The target was the PKD domain of human dyslexia-associated protein KIAA0319.

Target sequence: RARAGGRHVLVLPNNSITLDGSRSTDDQRIVSYLWIRDGQSPAAGDVIDGSDHSVALQLTNLVEGVYTFHLRVTDSQGASDTDTATVEVQPD

Starting antibody Fv, numbered sequentially along each chain: VH: QVQLQQSGPRLVRPSQTLSLTCAISGDSVSNIGASYSWIRQSPSRGLEWLGRTLLQLRWRNEYAVSVKSRITVNPDTSRNQFTLQLNSVTPEDTALYYCARATSIDIDNVKFYWGQGTLVTVSS VL: QSALTQPASVSGSPGQSITISCTGTSSDIGYFQYVTWYQQHPDKAPKVLLYYVDFRPSGVSSRFSGSKSGNTASLTISGLQAEDQADYHCSSYAENDTYVFGGGTKLTVL

Predicted structure:
Amino acid sequence: RARAGGRHVLVLPNNSITLDGSRSTDDQRIVSYLWIRDGQSPAAGDVIDGSDHSVALQLTNLVEGVYTFHLRVTDSQGASDTDTATVEVQPD
Amino acid sequence: QVQLQQSGPRLVRPSQTLSLTCAISGDSVSNIGASYSWIRQSPSRGLEWLGRTLLQLRWRNEYAVSVKSRITVNPDTSRNQFTLQLNSVTPEDTALYYCARATSIDIDNVKFYWGQGTLVTVSS
Amino acid sequence: QSALTQPASVSGSPGQSITISCTGTSSDIGYFQYVTWYQQHPDKAPKVLLYYVDFRPSGVSSRFSGSKSGNTASLTISGLQAEDQADYHCSSYAENDTYVFGGGTKLTVL
Repeated sequence: RARAGGRHVLVLPNNSITLDGSRSTDDQRIVSYLWIRDGQSPAAGDVIDGSDHSVALQLTNLVEGVYTFHLRVTDSQGASDTDTATVEVQPD
Repeated sequence: QVQLQQSGPRLVRPSQTLSLTCAISGDSVSNIGASYSWIRQSPSRGLEWLGRTLLQLRWRNEYAVSVKSRITVNPDTSRNQFTLQLNSVTPEDTALYYCARATSIDIDNVKFYWGQGTLVTVSS
Repeated sequence: QSALTQPASVSGSPGQSITISCTGTSSDIGYFQYVTWYQQHPDKAPKVLLYYVDFRPSGVSSRFSGSKSGNTASLTISGLQAEDQADYHCSSYAENDTYVFGGGTKLTVL
């Protein structure tokens, strides 16, 4: 089962966060993680070092807005599941 | 059932402002899970996204680089519609214009809605 | 000049599989997983076939599938049928908060 970590709130100038998908362990071995930024999210915010393909998504340089990320996990049998996390970045 | 109905002129003279309206029925333009776009299509350029508006913490607008200096997309919550204004048009702006709505935060249940299209000619 | 490059045309026979590519820069298509594929029949508005690379809206046949590797996304149509003859477009969300489109591909079913 995918577990993306739910809702988060940042208040600027705090503009970095890590989204943790490690609670996604269950039944079968998970062989891949993919964090998909929802298209209604601002494009701002840098993904560090391809972490959108890792269990933990690391983001920096976020600006004001509501970011939605969908975590897709795929097991060793090719089955996948998704879960959603949000990051609300409030102005100072 | 959500529907998008376009209105606006079919002929605009060069240097004038092109104004189009997209009226929404079956849901509110203020629905937080929705974004509202203008897209145009011409034989020479194919499909071209022009811009969108959406409500998050506040109304947020995003515009294509090619038209950014000339475009405004505005929601009108009192009339449940959104508009396109494109300033200083030239014959290159002749196209079939569509308004569009994309909805859902649930990645497995995204829905897409299109207006009927409005062919706009820019000519003297 | 479209930001995303698609072949101008492809063709196939009924029952075959075909693949349409969509390539751009890392900032235009490589960075996000936000590729949308559209089918457009003559004189009709585009219809979304796939979004977020490989998700299908309700009512879209499982014959349509998608993938992305690096800066190239692909639409595959298996079990080609006569009604699949149409124009196909790709789009992607780009790092500059804009959507970009491909130039379109005309699919002919022989």

All structures and binding effects described here were predicted by computation, and none was measured in an experiment.

Trial 1 made VH S104I in CDR-H3, where the serine lightly touched target D38 and Q40. The modelled interface was less stable, and the starting design remained the incumbent. The isoleucine packed against target Q40, but VL Y52 lost its hydrogen bond to target D38 and its packing on I36. A branched hydrocarbon probably suited this polar spot less well than a small hydroxyl group.

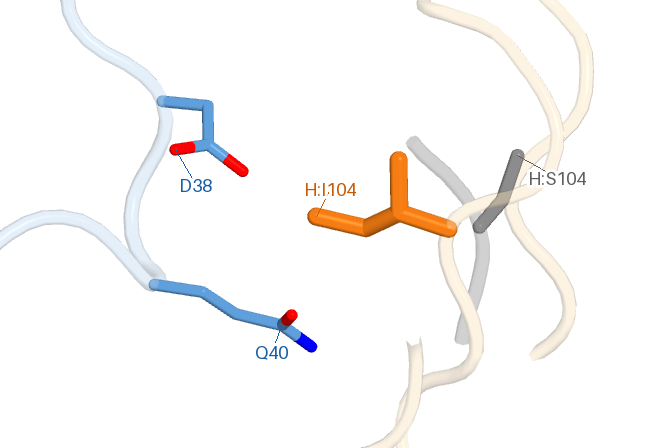
VH S104I beside target D38 and Q40, with the old side chain gray, the new one orange and target residues blue. In every panel, a dashed line is a polar contact in that particular model; the description keeps to bonds found in a majority of the models.

Trial 2 made VH L54H in CDR-H2, replacing a leucine that rested against target Q40. Predicted binding of the target deteriorated sharply. The variant could not be placed reliably on the target, so a poor fit of the rigid, polar ring remained only a guess.

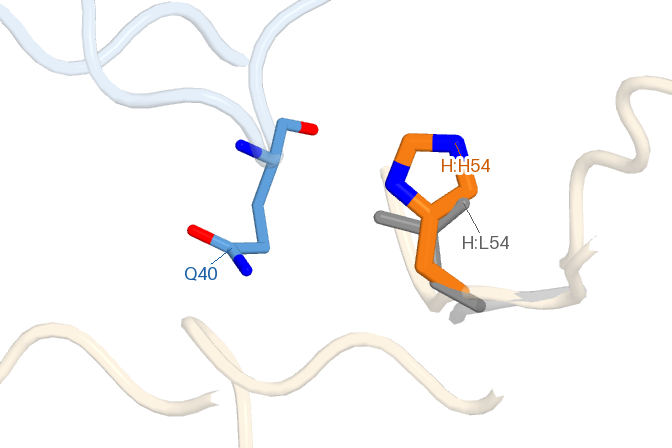
VH L54H with target Q40.

Trial 3 combined VH Q56V with VL F32W. The glutamine hydrogen-bonded to the target backbone at Q40 and V66 and lay against V66, while the phenylalanine contacted target R37 and A43. Binding with the pair was predicted to worsen greatly, and no dependable bound structure emerged. Valine's inability to form side-chain hydrogen bonds or tryptophan's bulk could have been responsible.

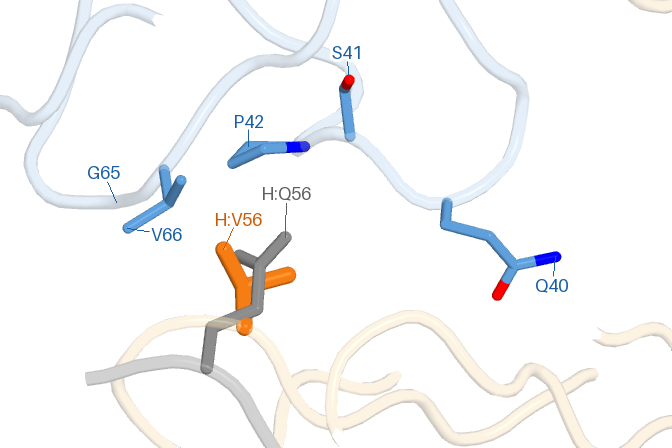
VH Q56V with target Q40, S41, P42, G65 and V66.

Trial 4 made VL Y99F in CDR-L3, removing the hydroxyl from a ring that grazed target G39. Predicted binding went up, and the variant became the incumbent. The phenylalanine made the same marginal contact, so the contacts did not explain the gain.

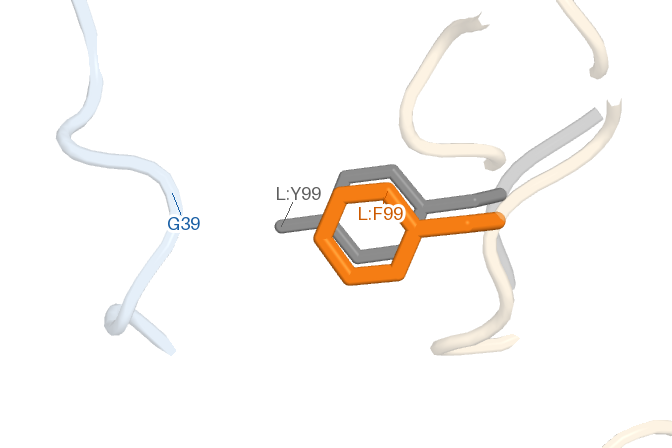
VL Y99F with target G39.

Trial 5 made VH R60H in CDR-H2, where the arginine lay against target P42 and hydrogen-bonded to the Q40 backbone. The computed verdict was slightly beneficial, and the mutation was kept. The histidine still met target P42 but bonded to the E64 backbone instead. Several other contacts shifted too, so the small gain may have reflected a general resettling of the loops.

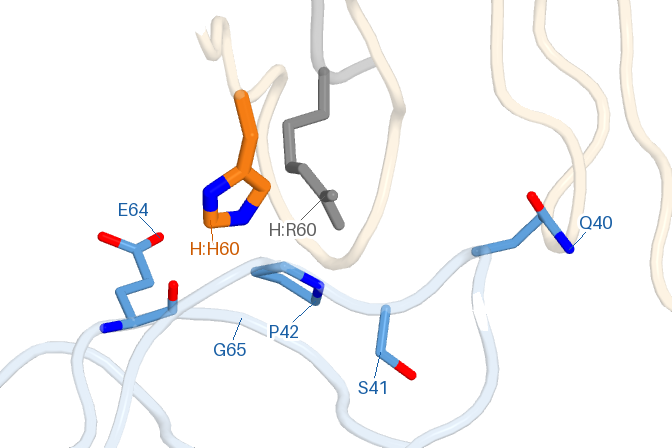
VH R60H with target Q40, S41, P42, E64 and G65.

Trial 6 made VH A102Y in CDR-H3, at an alanine that only just reached target Q40. The predicted interface was far less stable. The tyrosine packed against target Q40, and the hydrogen bonds to that residue rearranged, with the backbones of VH G33 and A34 taking over from VH S35. The large ring probably crowded a space suited to a methyl group.

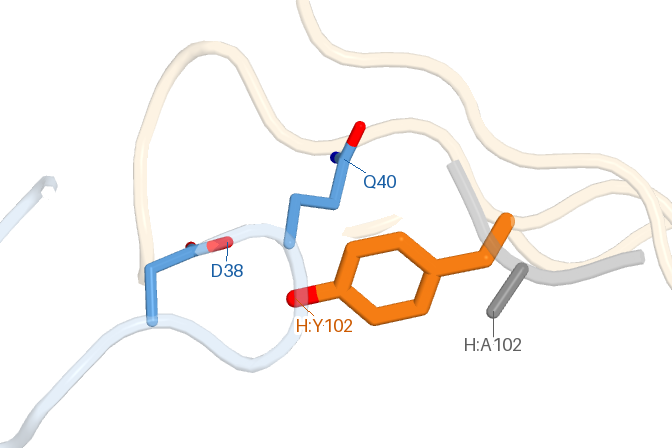
VH A102Y with target D38 and Q40.

Trial 7 paired VH G33K in CDR-H1 with VL Y31R in CDR-L1. In the incumbent, the glycine brushed target Q40, and the tyrosine brushed target D52 and H53. Computed binding of the target improved, and both mutations were carried forward. The lysine scarcely touched target Q40, and the arginine had no steady partner. Added positive charge may have complemented the acidic target, but neither mutation could be credited alone.

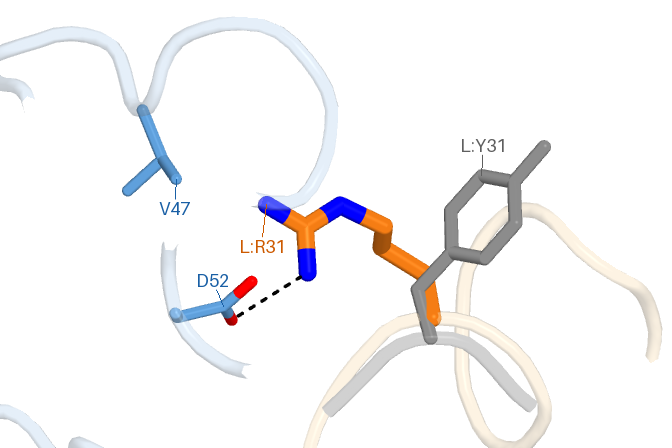
VL Y31R with target V47 and D52.

Trial 8 made VH R58Y in CDR-H2, replacing an arginine that formed a salt bridge with target E64. Modelled binding worsened greatly. The tyrosine lay against the same glutamate, but a neutral ring was evidently a poor substitute for the opposite charge.

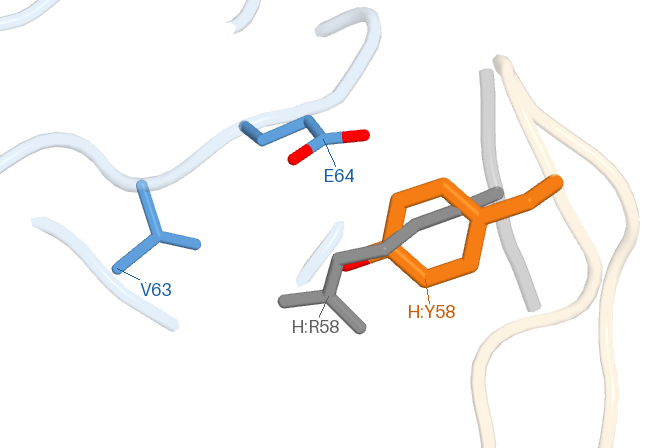
VH R58Y with target V63 and E64.

Trial 9 combined the reversion VH H60R with VL Y34D. The histidine by then had no steady target contact, and the tyrosine grazed target R37. Predicted binding went down. The arginine reached target P42 and the E64 backbone, and the aspartate formed a salt bridge with target R37. However, hydrogen bonds from VH S104 to target Q40 and from VL Y52 to target D38 disappeared, and such losses may have outweighed the new ion pair.

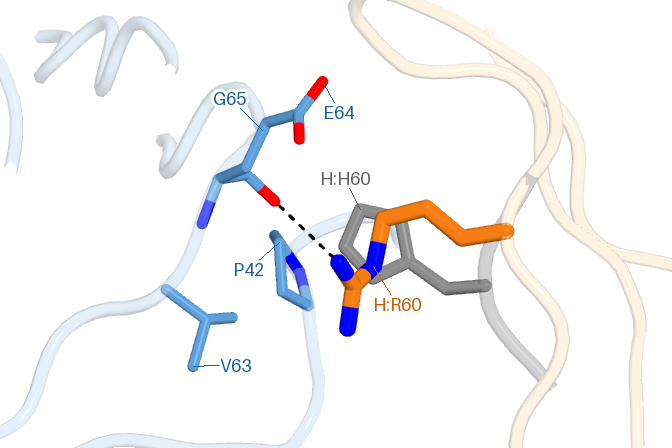
VH H60R with target P42, V63, E64 and G65.

Trial 10 made VH Q56R, at the glutamine that bonded to the backbone of target Q40 and rested on V66. The modelled interface was about as stable as before, and the incumbent stood. The arginine kept both interactions, added a hydrogen bond to the target S41 backbone and packed against P42 and G65. A long hydrogen-bond donor apparently served in either form, and the extra contacts brought no net benefit.

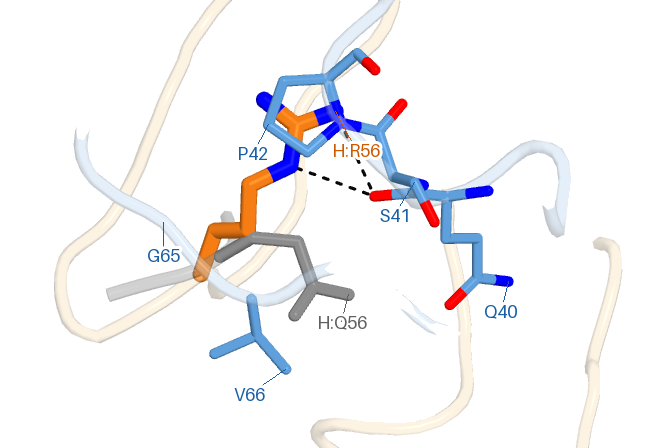
VH Q56R with target Q40, S41, P42, G65 and V66.

Trial 11 made VL Y93L and the reversion VL F99Y, both in CDR-L3. VL Y93 lay against target A43, whereas VL F99 had no persistent contact. Predicted binding of the target deteriorated. Both new residues merely skimmed target R37, and the leucine did not reproduce the packing on A43. That loss may have mattered, but the pair also undid the favorable mutation of trial 4.

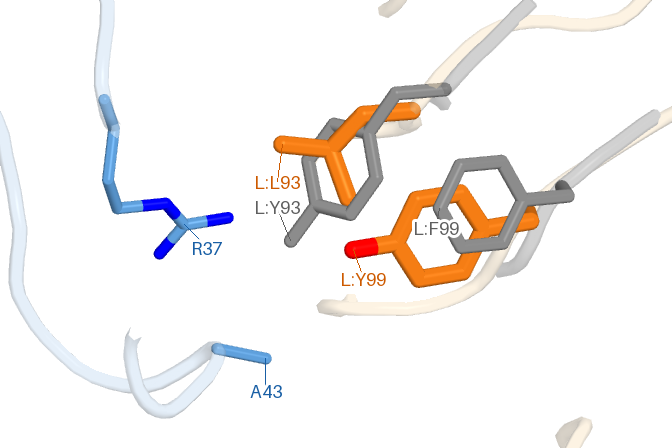
VL Y93L and F99Y with target R37 and A43.

Trial 12 made VL Q33D in CDR-L1, where the glutamine lay across the target strand residues L34 and I36. Computed binding worsened. The shorter aspartate gave up that packing and sat close to target D52, so charge repulsion probably compounded the loss of contact.

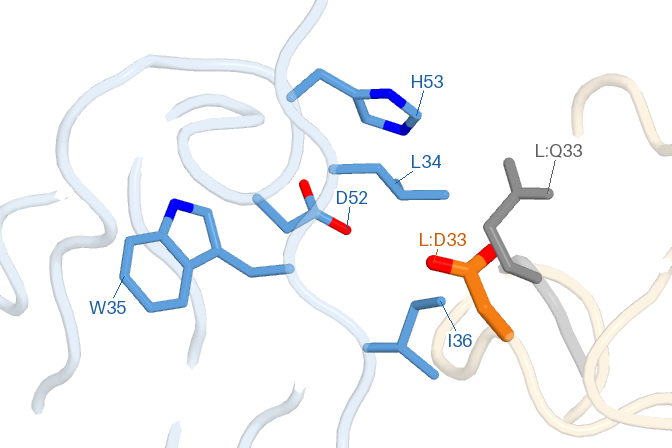
VL Q33D with target L34, W35, I36, D52 and H53.

Trial 13 combined VH H60R with VH T103E, replacing residues that both lacked steady target contacts. Predicted binding stayed about level, and neither mutation was adopted. The arginine rested on target P42, while the glutamate found no partner on the target. Unless the effects cancelled, VH position 60 mattered little here, which made VL Y34D the likelier cause of the decline in trial 9.

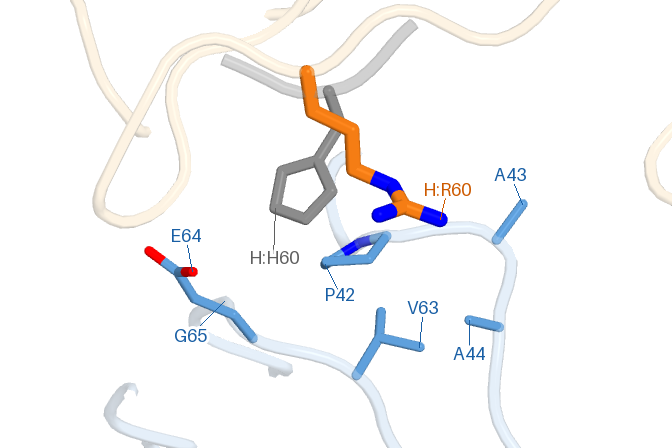
VH H60R with target P42, A43, A44, V63, E64 and G65.

Trial 14 made VL D54A in CDR-L2, at an aspartate salt-bridged to target R72. The computed verdict was strongly detrimental. The alanine made no lasting contact, and neighboring VL F55 also lost its packing on target R72. The ion pair had probably both attracted the arginine and held it against the ring.

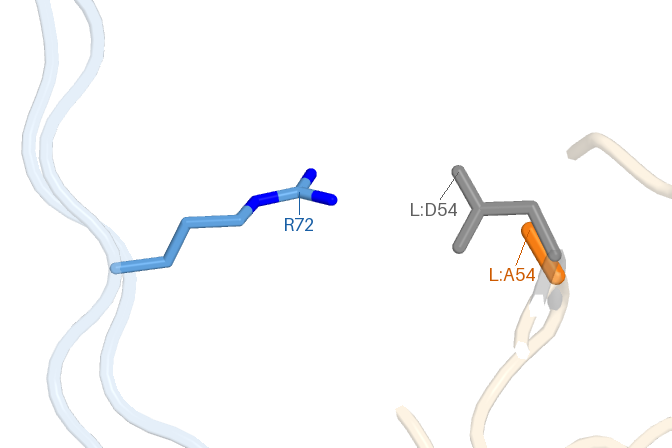
VL D54A with target R72.

Trial 15 made VH S35L in CDR-H1, where the serine lightly touched target Q40. The interface was predicted to be much less stable. The leucine packed against that glutamine, but VH Q56 lost its packing on target V66 and VL Y52 lost its hydrogen bond to target D38. As in trials 1 and 6, extra bulk beside target Q40 seemed to disturb the fit elsewhere.

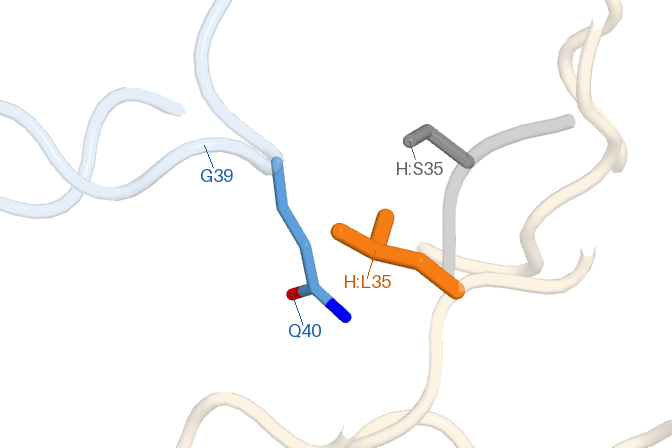
VH S35L with target G39 and Q40.

Trial 16 made VL Q33L, returning to the glutamine on target L34 and I36. Modelled binding of the target remained comparable, and the incumbent was retained. The leucine covered the same residues, although some contacts shifted elsewhere. Together with trial 12, this suggested that the position needed enough reach to cover the hydrophobic patch, with or without an amide.

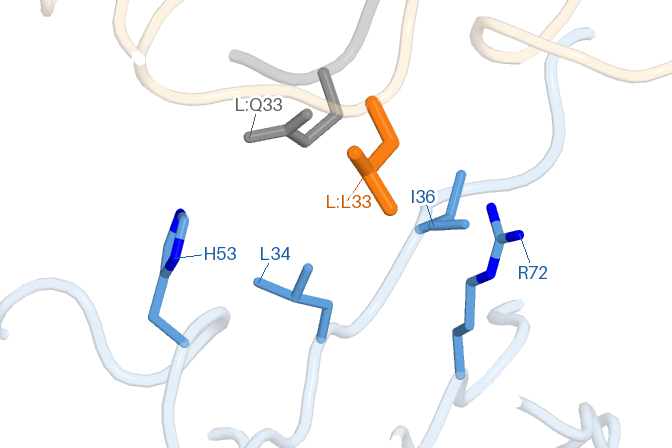
VL Q33L with target L34, I36, H53 and R72.

Trial 17 made VH I107V in CDR-H3, shortening a side chain that sat on target I36, H70 and T82. Binding was predicted to worsen. The valine still met target H70 and T82 but fell short of I36, implying that isoleucine's extra carbon helped it span these strands.

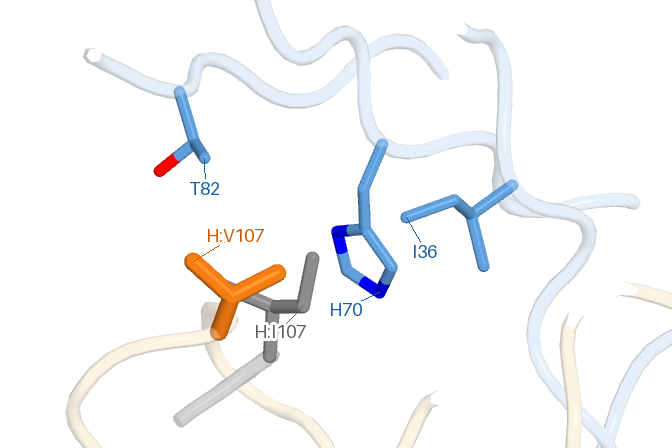
VH I107V with target I36, H70 and T82.

Trial 18 made VH A34V in CDR-H1, at an alanine in marginal contact with target Q40. Computed binding went down steeply. The valine's own contact was equally slight, but VH Q56 and S104 lost their hydrogen bonds to target Q40, and VH I107 lost its packing on target T82. The branched side chain may have acted indirectly by displacing neighboring loops.

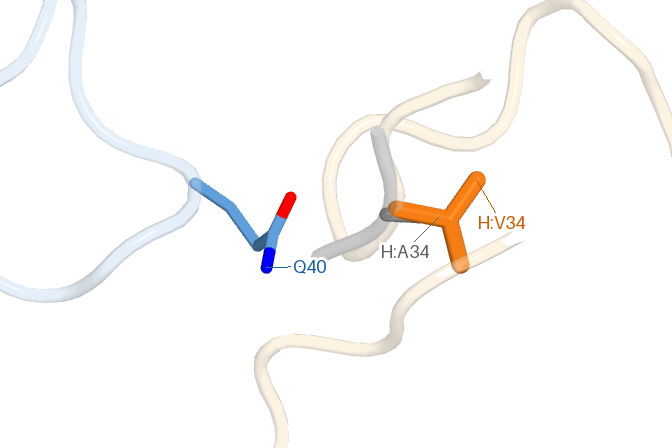
VH A34V with target Q40.

Trial 19 made VH R52N in CDR-H2, where the arginine hydrogen-bonded to the backbone of target G39. The predicted verdict was severely detrimental. No trustworthy complex was available to inspect, although asparagine was plausibly too short to reach the same backbone.

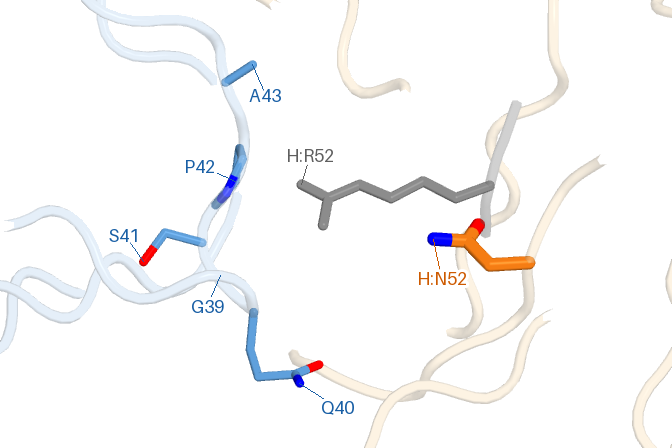
VH R52N with target G39, Q40, S41, P42 and A43.

The best design overall was the incumbent established in trial 7, carrying VH G33K and R60H with VL Y31R and Y99F. It was predicted to bind far better than the starting design, and its interface was modelled with moderate confidence.

Final sequence: VH: QVQLQQSGPRLVRPSQTLSLTCAISGDSVSNIKASYSWIRQSPSRGLEWLGRTLLQLRWHNEYAVSVKSRITVNPDTSRNQFTLQLNSVTPEDTALYYCARATSIDIDNVKFYWGQGTLVTVSS VL: QSALTQPASVSGSPGQSITISCTGTSSDIGRFQYVTWYQQHPDKAPKVLLYYVDFRPSGVSSRFSGSKSGNTASLTISGLQAEDQADYHCSSYAENDTFVFGGGTKLTVL

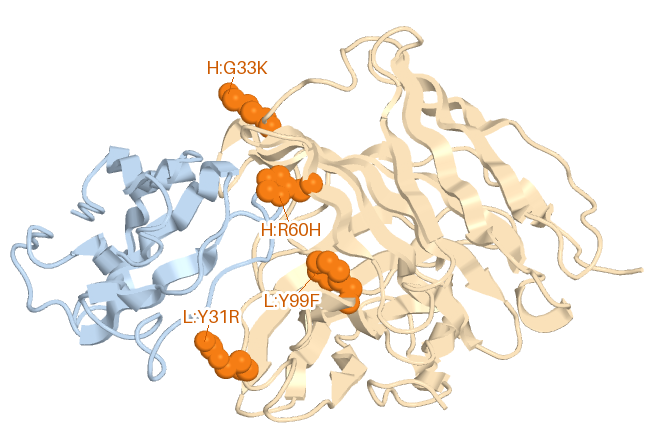
The whole final complex, with the target pale blue, the binder pale orange and the side chains that differ from the start as orange spheres.

Taken together, the predictions favored a binder that met the target's D38 to Q40 loop with hydrogen bonds and paired with the charges around it. VH R52, VH Q56, VH S104 and VL Y52 supplied the hydrogen bonds, while VH L54 packed against target Q40. The charge pairs called for arginine at VH 58, opposite target E64, and aspartate at VL 54, opposite target R72. On the strands, the models preferred side chains long enough to reach target I36, namely isoleucine at VH 107 and glutamine or leucine at VL 33. They also favored phenylalanine at VL 99 and the basic pair at VH 33 and VL 31, despite little direct contact, and they tolerated arginine at VH 56.

The predictions argued against breaking either salt bridge, shortening VH R52, putting histidine at VH 54 or placing an acid near target D52. Most consistently, they argued against enlarging VH A34, S35, A102 or S104, the small residues that appeared to leave room for target Q40.